A minibinder against the crossover junction endodeoxyribonuclease RusA

This site on RusA posed a problem of mixed chemistry. It lay mostly along a helix whose exposed nonpolar side chains were interspersed with charged and amide groups, so a binder had to cover the greasy surface while leaving the polar groups with partners or with water. The starting binder was a 65-residue miniprotein that faced the site with a helix, strands and loops. None of the binders described here was made or tested, and both their structures and their binding effects are predictions.

Target sequence: MELKFTVHGEPKGKGRPRFNTKTGHAITPKDTVIYENLVRMEYLNQCGETKFPDDAMLDMRIKAYYTIPPSRPKKKKELMRAGIIRPTKKPDMDNCIKIIADALNKIAYHDDTQIVDCQVRKFYSDDPRVEVRILDIKSPVNK

Starting binder: QSPEQQALDKIDELFGLFPNMYMKLISLKFEKARQGVHVFLNAEFIFPDGTEKRKVRMFIKVKPQ

In silico complex, binder last:
Amino acid sequence: MELKFTVHGEPKGKGRPRFNTKTGHAITPKDTVIYENLVRMEYLNQCGETKFPDDAMLDMRIKAYYTIPPSRPKKKKELMRAGIIRPTKKPDMDNCIKIIADALNKIAYHDDTQIVDCQVRKFYSDDPRVEVRILDIKSPVNK
Amino acid sequence: QSPEQQALDKIDELFGLFPNMYMKLISLKFEKARQGVHVFLNAEFIFPDGTEKRKVRMFIKVKPQ
Repeated sequence: MELKFTVHGEPKGKGRPRFNTKTGHAITPKDTVIYENLVRMEYLNQCGETKFPDDAMLDMRIKAYYTIPPSRPKKKKELMRAGIIRPTKKPDMDNCIKIIADALNKIAYHDDTQIVDCQVRKFYSDDPRVEVRILDIKSPVNK
Repeated sequence: QSPEQQALDKIDELFGLFPNMYMKLISLKFEKARQGVHVFLNAEFIFPDGTEKRKVRMFIKVKPQ
């Protein structure tokens, strides 16, 4: 089984929690809450209520498309569109994975511990977005 | 039901699923396509300790009338 969806807009990474001095509890940044809910909404919009089995081994593949800076020379922009010049800026690769994987817990799968393979690739685009693929790795065990 | 109204109904459904986030719509623009509608939202997301403005873009599949 393979599911695909796209989250439009600039890629976001998991924000670091802040400490609430009044309650002693961690606070998730607003930007993180908004983006995680957008990920969930796009999953439900594009994939429906489909959920991988709780015992599935999953391969998660992410392509993050960053905004091409408008001030760059035309030749550099062409190289960016071609995927030759790639982004070396925030959000970092690990935070891009974390925000997607955390958002989809209990929605696409039971727990992101089921993700046994992961790939993140960062690109530039005129259409900034995050493309997500989730694949069920076939197991030869138990039938 | 118009493609635009189908898209609005779907967006309302999706945002209603996440009670930890309240959205106030500032503006809305549609762009029709063959299998659906591109929706461009300018929204204010309201939290107990403040708000965040965000532009959101979604593609909503709709059925023609």

Each trial made one or more swaps in the current lead, meaning the best binder up to that point.

Trial 1 made E31D in the binder's first strand, where Glu31 had no lasting contact with the target. The swap was predicted to be neutral. Aspartate kept the charge and likewise found no partner, and the starting design remained the current lead.

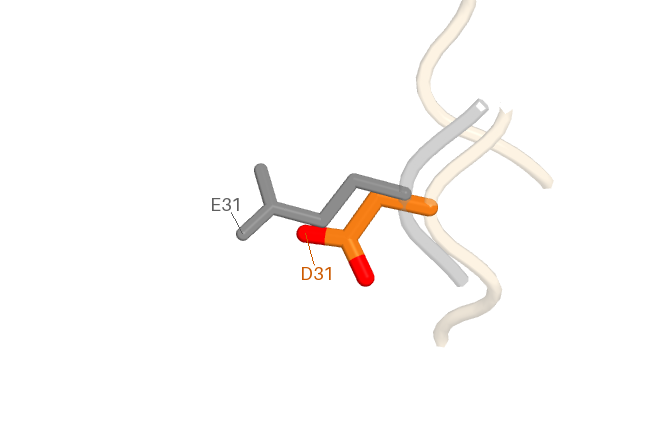
E31D is shown with the old side chain in gray and the new one in orange, with no target residue (blue in other close-ups) near enough to draw. Only one of the repeated predictions is pictured each time, with dashes for its possible hydrogen bonds; only those that persist from model to model count as bonds in the text.

Trial 2 tried E44F in the second strand, at another binder glutamate that did not engage the target. This variant was predicted to bind worse. The phenylalanine gained no contact, while the binder's Asn20 lost its hydrogen bond to target Asn37 and its Met58 came away from target Met41, suggesting an indirect effect on how the binder sat.

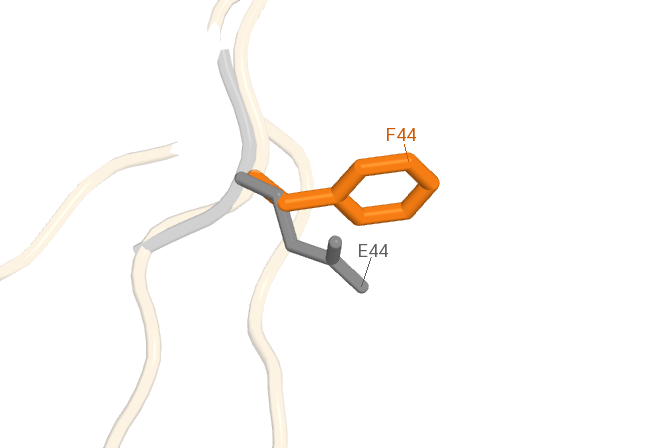
E44F is shown with no target residue in range.

In trial 3, F47I replaced a second-strand ring that rested against target Lys30, Val33 and Ile34. It was computed to be strongly unfavorable. No bound arrangement could be modelled reliably, perhaps because a short, branched isoleucine could not span the three residues that the ring had covered.

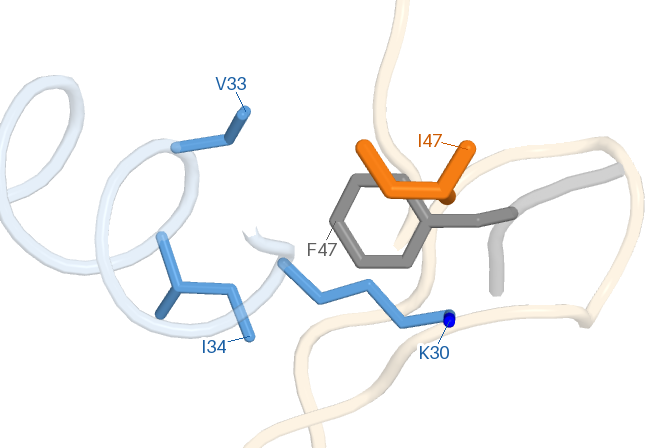
F47I is overlaid on the earlier pose beside target Lys30, Val33 and Ile34.

Trial 4 introduced L8K in the binder's first helix, where Leu8 had no stable target partner. The swap was expected to enhance affinity, and the variant became the current lead. Lys8 made no steady contact either, and the hydrogen bond from binder Asn20 to target Asn37 disappeared. The contacts did not explain the gain, although lysine may have suited this part of the helix better.

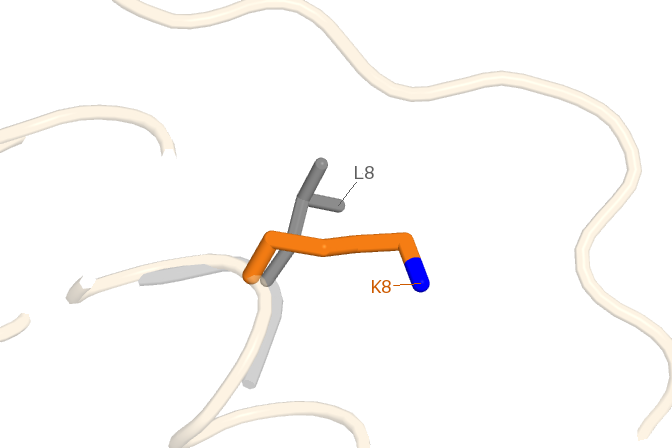
L8K is shown without any nearby target residue.

Trial 5 combined F45H and D49Y. The binder's Phe45, in the second strand, had lain against target Ile34, and its loop residue Asp49 had formed a salt bridge with target Lys30. The pair was predicted to be highly deleterious, and the binder could not be placed with confidence. Either a more polar ring beside the isoleucine or the loss of the negative charge could have been responsible.

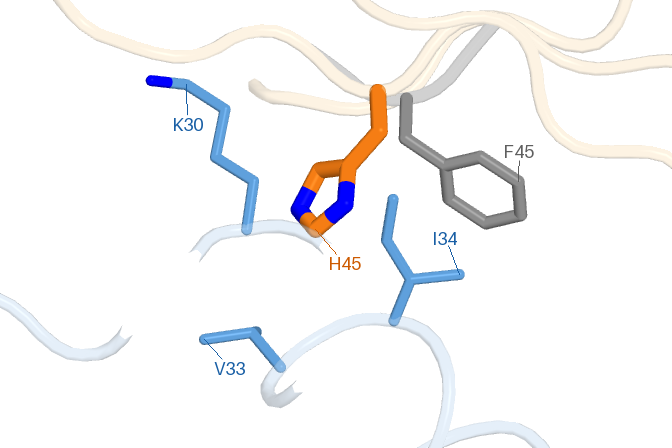
F45H is overlaid on the earlier pose near target Lys30, Val33 and Ile34.

Trial 6 paired M21K with D49H. In the current lead, first-strand Met21 had no persistent contact, while Asp49 was paired with target Lys30. Predicted binding was far worse. Neither new side chain engaged the target, and the binder shifted, separating its Phe47 from target Val33, its Glu52 from target Lys30 and its Arg54 from target Asp31. Losing the acid may have loosened this end of the interface, but a contribution from M21K could not be excluded.

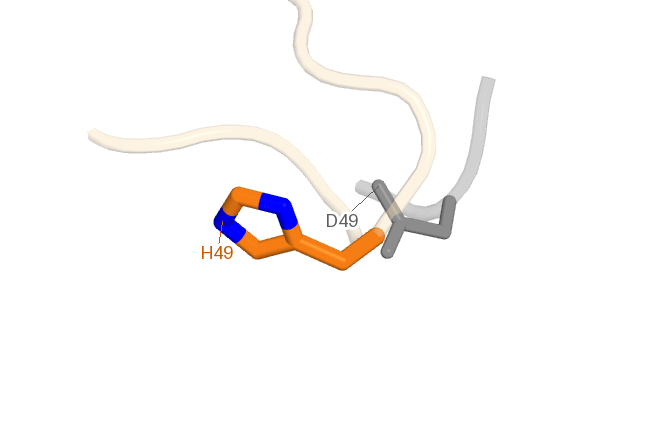
D49H is shown with the old binder overlaid on the new pose and no target residue in range.

Trial 7 made T51I at a third-strand threonine with no regular target contact. Affinity was expected to stay about the same. The isoleucine also found nothing to touch on the target, and the swap was not kept.

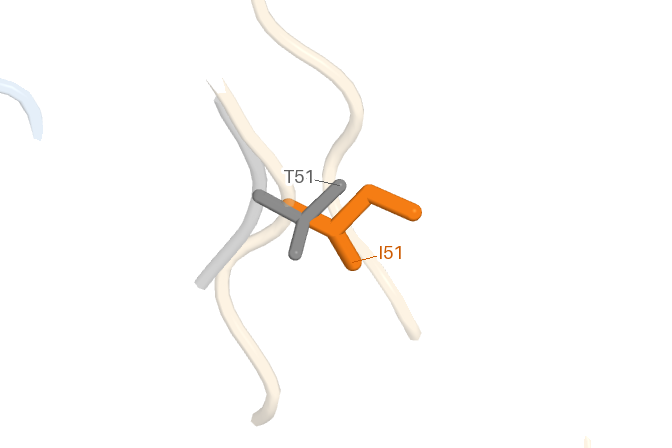
T51I is shown with no target residue close enough to draw.

Trial 8 brought together P3Q in the first helix and E31D in the first strand, neither at a position that engaged the target. The combination was predicted to be beneficial, and both swaps joined L8K in the current lead. The new side chains stayed out of the interface, but binder Met21 now lay against target Met41. The earlier neutral result for E31D hinted that replacing the proline mattered, possibly through the shape of the helix's start, though P3Q was never tried alone.

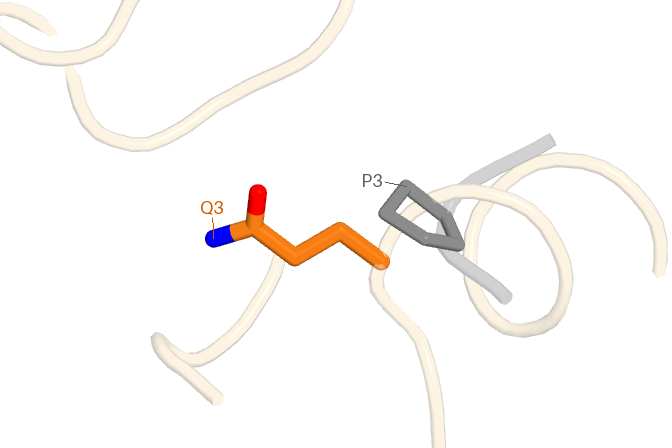
P3Q is shown without neighboring target residues.

Trial 9 applied T51I to this new background, in which binder Thr51 still lacked a target partner. The computed effect was again neutral. Ile51 formed no lasting contact, and the current lead stood.

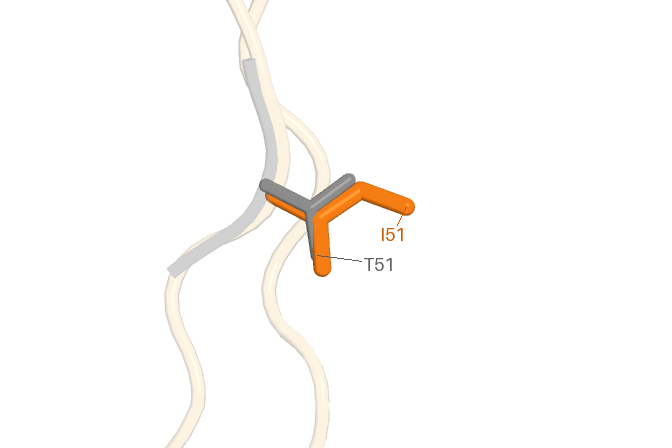
T51I is shown with no target residue nearby.

In trial 10, M58N altered a third-strand methionine that lay across target Met41, Glu42 and Asn45. The swap was expected to reduce affinity sharply. It gave no dependable model of the complex, plausibly because asparagine was too short and polar to replace methionine's flexible nonpolar surface against the target helix.

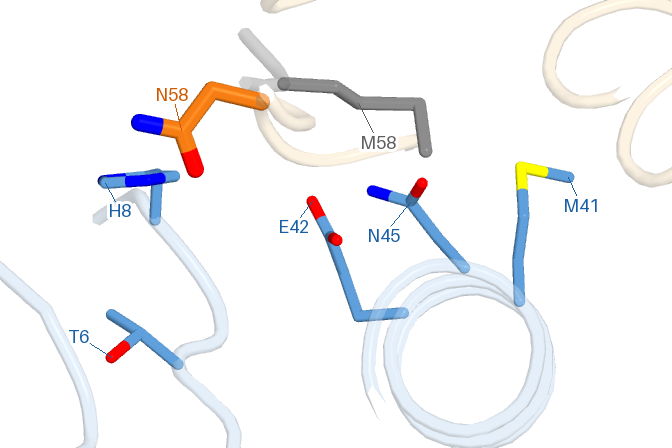
M58N is overlaid on the earlier pose among target Thr6, His8, Met41, Glu42 and Asn45.

Trial 11 made L14Y and L17F in the first helix. Binder Leu14 had nestled against target Met41, Leu44 and Asn45, whereas Leu17 only grazed target Leu44. This variant was predicted to bind much worse. Tyr14 kept the same neighbors and added a hydrogen bond to target Asn45, Phe17 settled on target Leu44, and binder Met23 reached target Met41. However, binder Phe15 lost target Met41 and binder Met21 lost target Asn37. The added bulk may have displaced packing that was worth more than the new contacts.

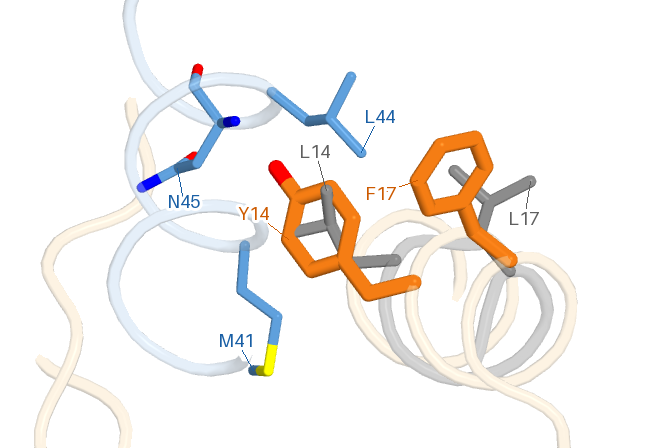
L14Y and L17F are shown with target Met41, Leu44 and Asn45.

Trial 12 tried L17K at the same helical leucine that skimmed target Leu44. Little change in affinity was predicted, and the swap was not carried forward. Lys17 did form a salt bridge with target Glu49, but an ion pair at the rim of an interface may barely repay the cost of displacing water.

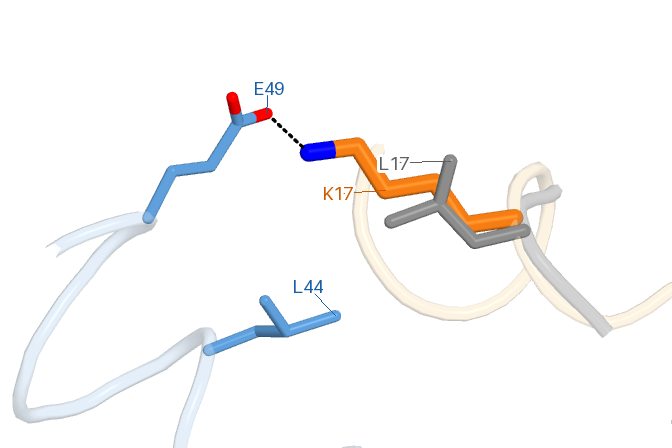
L17K is shown with target Leu44 and Glu49.

Trial 13 joined F47L with V56E. Binder Phe47 had covered target Lys30, Val33 and Ile34, and Val56 in the third strand had touched target Leu38. Together the swaps were computed to be very unfavorable, and no trustworthy bound arrangement emerged. Removing the ring echoed F47I, but placing a carboxylate against a leucine could also have been costly.

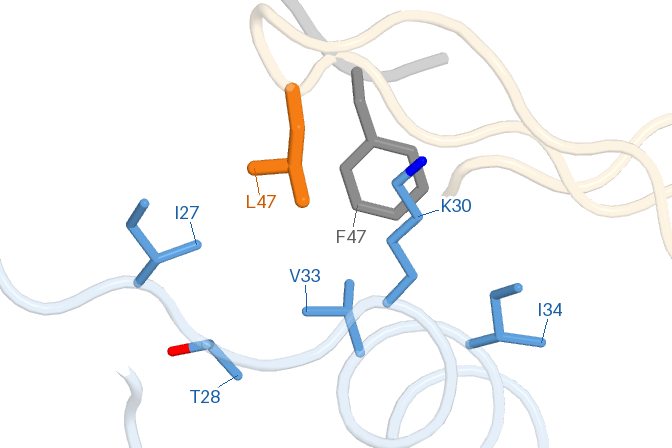
F47L is shown with target Ile27, Thr28, Lys30, Val33 and Ile34.

Trial 14 made D49S alone, at the loop aspartate that paired with target Lys30. A large loss of affinity was predicted, and the binder's position became uncertain. Since serine is also small and polar, the missing negative charge was the likeliest cause, a reading consistent with both earlier double swaps that removed this acid.

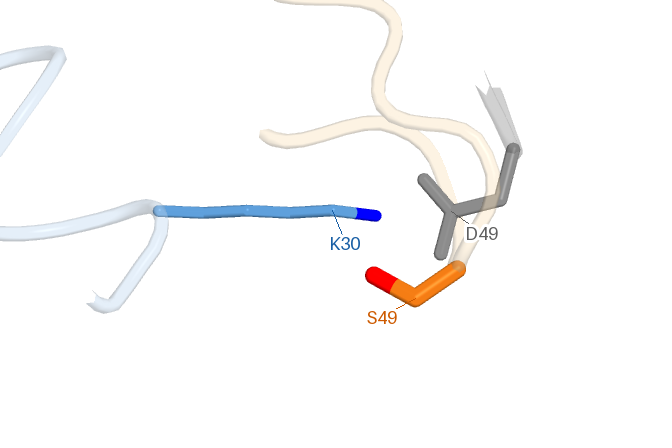
D49S is overlaid on the earlier pose next to target Lys30.

Trial 15 combined F18N and M58T. The binder's loop residue Phe18 had lain on target Arg40, Met41 and Leu44, and its Met58 on target Met41, Glu42 and Asn45. The pair was predicted to be deleterious. Asn18 made a hydrogen bond to target Asn37 and Thr58 made one to target Glu42, while binder Met21 lost target Met41. These polar contacts apparently failed to compensate for uncovering the target methionine, though the share of each swap was unknown.

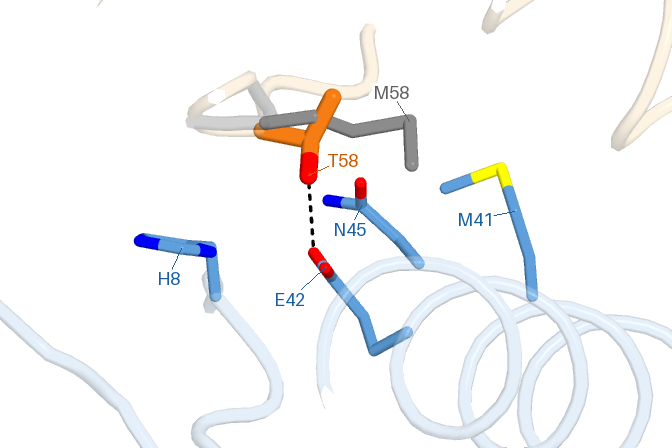
M58T is shown with target His8, Met41, Glu42 and Asn45.

Trial 16 introduced M23Y in the first strand, where binder Met23 had no sustained target contact. The swap was computed to be favorable and was added to the current lead. Tyr23 did not engage the target either, so the contacts offered no explanation. Tyrosine generally suits strands and may have steadied the binder's sheet.

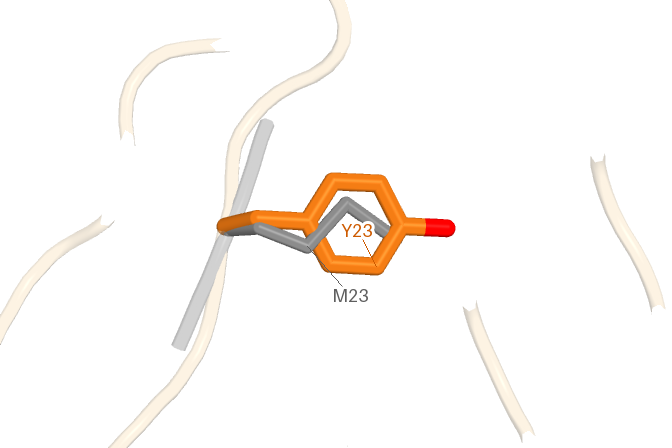
M23Y is shown with no target residue within range.

In trial 17, F45I replaced the second-strand ring that by then touched target Ile34 and Leu38. The variant was predicted to bind about as well as the current lead and was not adopted. Ile45 lay against target Val33 and Ile34. Binder Phe18, Met21 and Glu52 picked up target Asn37, Ile34 and Asp31, respectively, while binder Leu14 and Phe18 lost target Leu44 and binder Phe47 lost target Ile34. The gains and losses seemed to cancel, suggesting that this position did not require a ring.

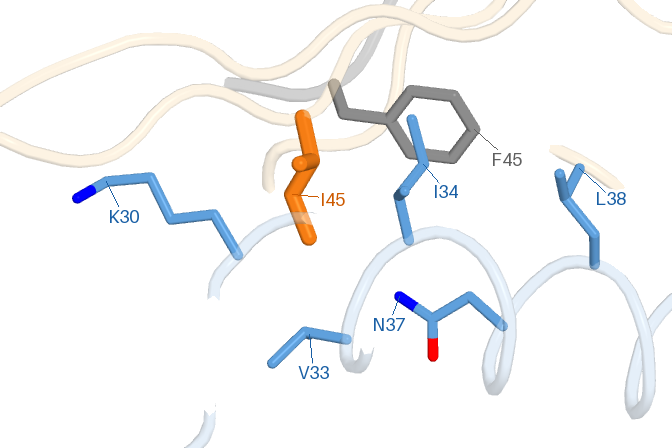
F45I is shown with target Lys30, Val33, Ile34, Asn37 and Leu38.

Trial 18 made I60Q in the third strand, where the isoleucine only brushed target Asn45. The swap was predicted to be severely deleterious, leaving no reliable model of the complex. So slight a contact did not account for this. Isoleucine may instead have supported the strand beside binder Phe59, which made a backbone hydrogen bond with target Asn45.

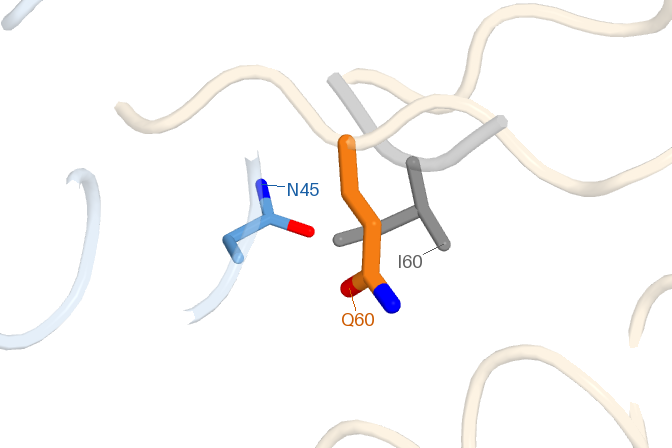
I60Q is overlaid on the earlier pose beside target Asn45.

Trial 19 paired L14Y with F15L in the first helix. Both original residues had touched target Met41, and Leu14 also reached target Leu44 and Asn45. The swaps were expected to reduce affinity greatly. Tyr14 again kept its neighbors and hydrogen-bonded to target Asn45, but Leu15 made no steady contact. Binder Phe18 moved from target Leu44 to Asn37, binder Met21 lost target Asn37, and binder Phe45 lost target Leu38. Both variants containing L14Y thus lost the contact made by binder position 15, which made crowding by tyrosine plausible, although that swap was never isolated.

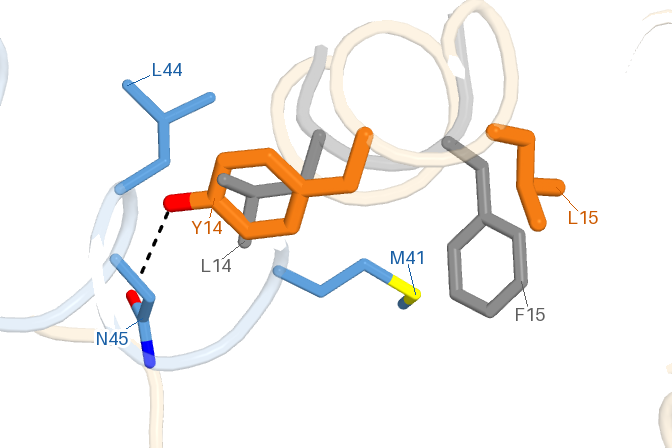
L14Y and F15L are shown with target Met41, Leu44 and Asn45.

The best design overall was the one from trial 16, carrying P3Q, L8K, M23Y and E31D. It was predicted to bind far better than the start, and its interface was modelled with confidence.

Final binder: QSQEQQAKDKIDELFGLFPNMYYKLISLKFDKARQGVHVFLNAEFIFPDGTEKRKVRMFIKVKPQ

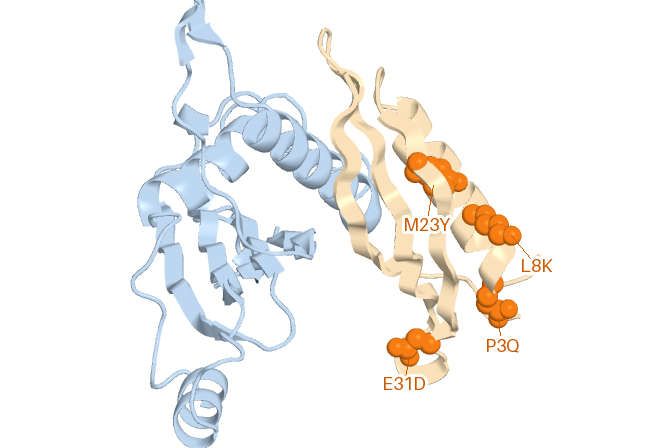
The final complex is shown with the target in pale blue, the binder in pale orange and the side chains that differ from the start as orange spheres.

The predictions favored nonpolar cover along the target helix. Binder Leu14, Phe15, Phe18, Met21 and Met58 surrounded target Met41, binder Phe45 and Val56 covered target Leu38, and binder Phe47 spanned target Lys30, Val33 and Ile34. Binder position 47 appeared to need an aromatic ring and position 58 a long nonpolar chain, whereas position 45 accepted isoleucine. Matched charges flanked this surface, with binder Asp49 and Glu52 facing target Lys30, binder Arg54 facing target Asp31, and binder Arg57 pairing with target Asp127 while also contacting target His8. Of these charged residues only Asp49 was varied, and the results favored keeping it acidic.

The predictions argued against short polar replacements for the binder's packing residues, glutamine in place of its Ile60, and extra bulk at its positions 14 and 17 together. A new hydrogen bond or salt bridge was not enough to improve computed binding. All the retained swaps lay at positions without steady target contact, so the approach the predictions favored was to preserve the nonpolar face and its flanking charges while refining the rest of the binder.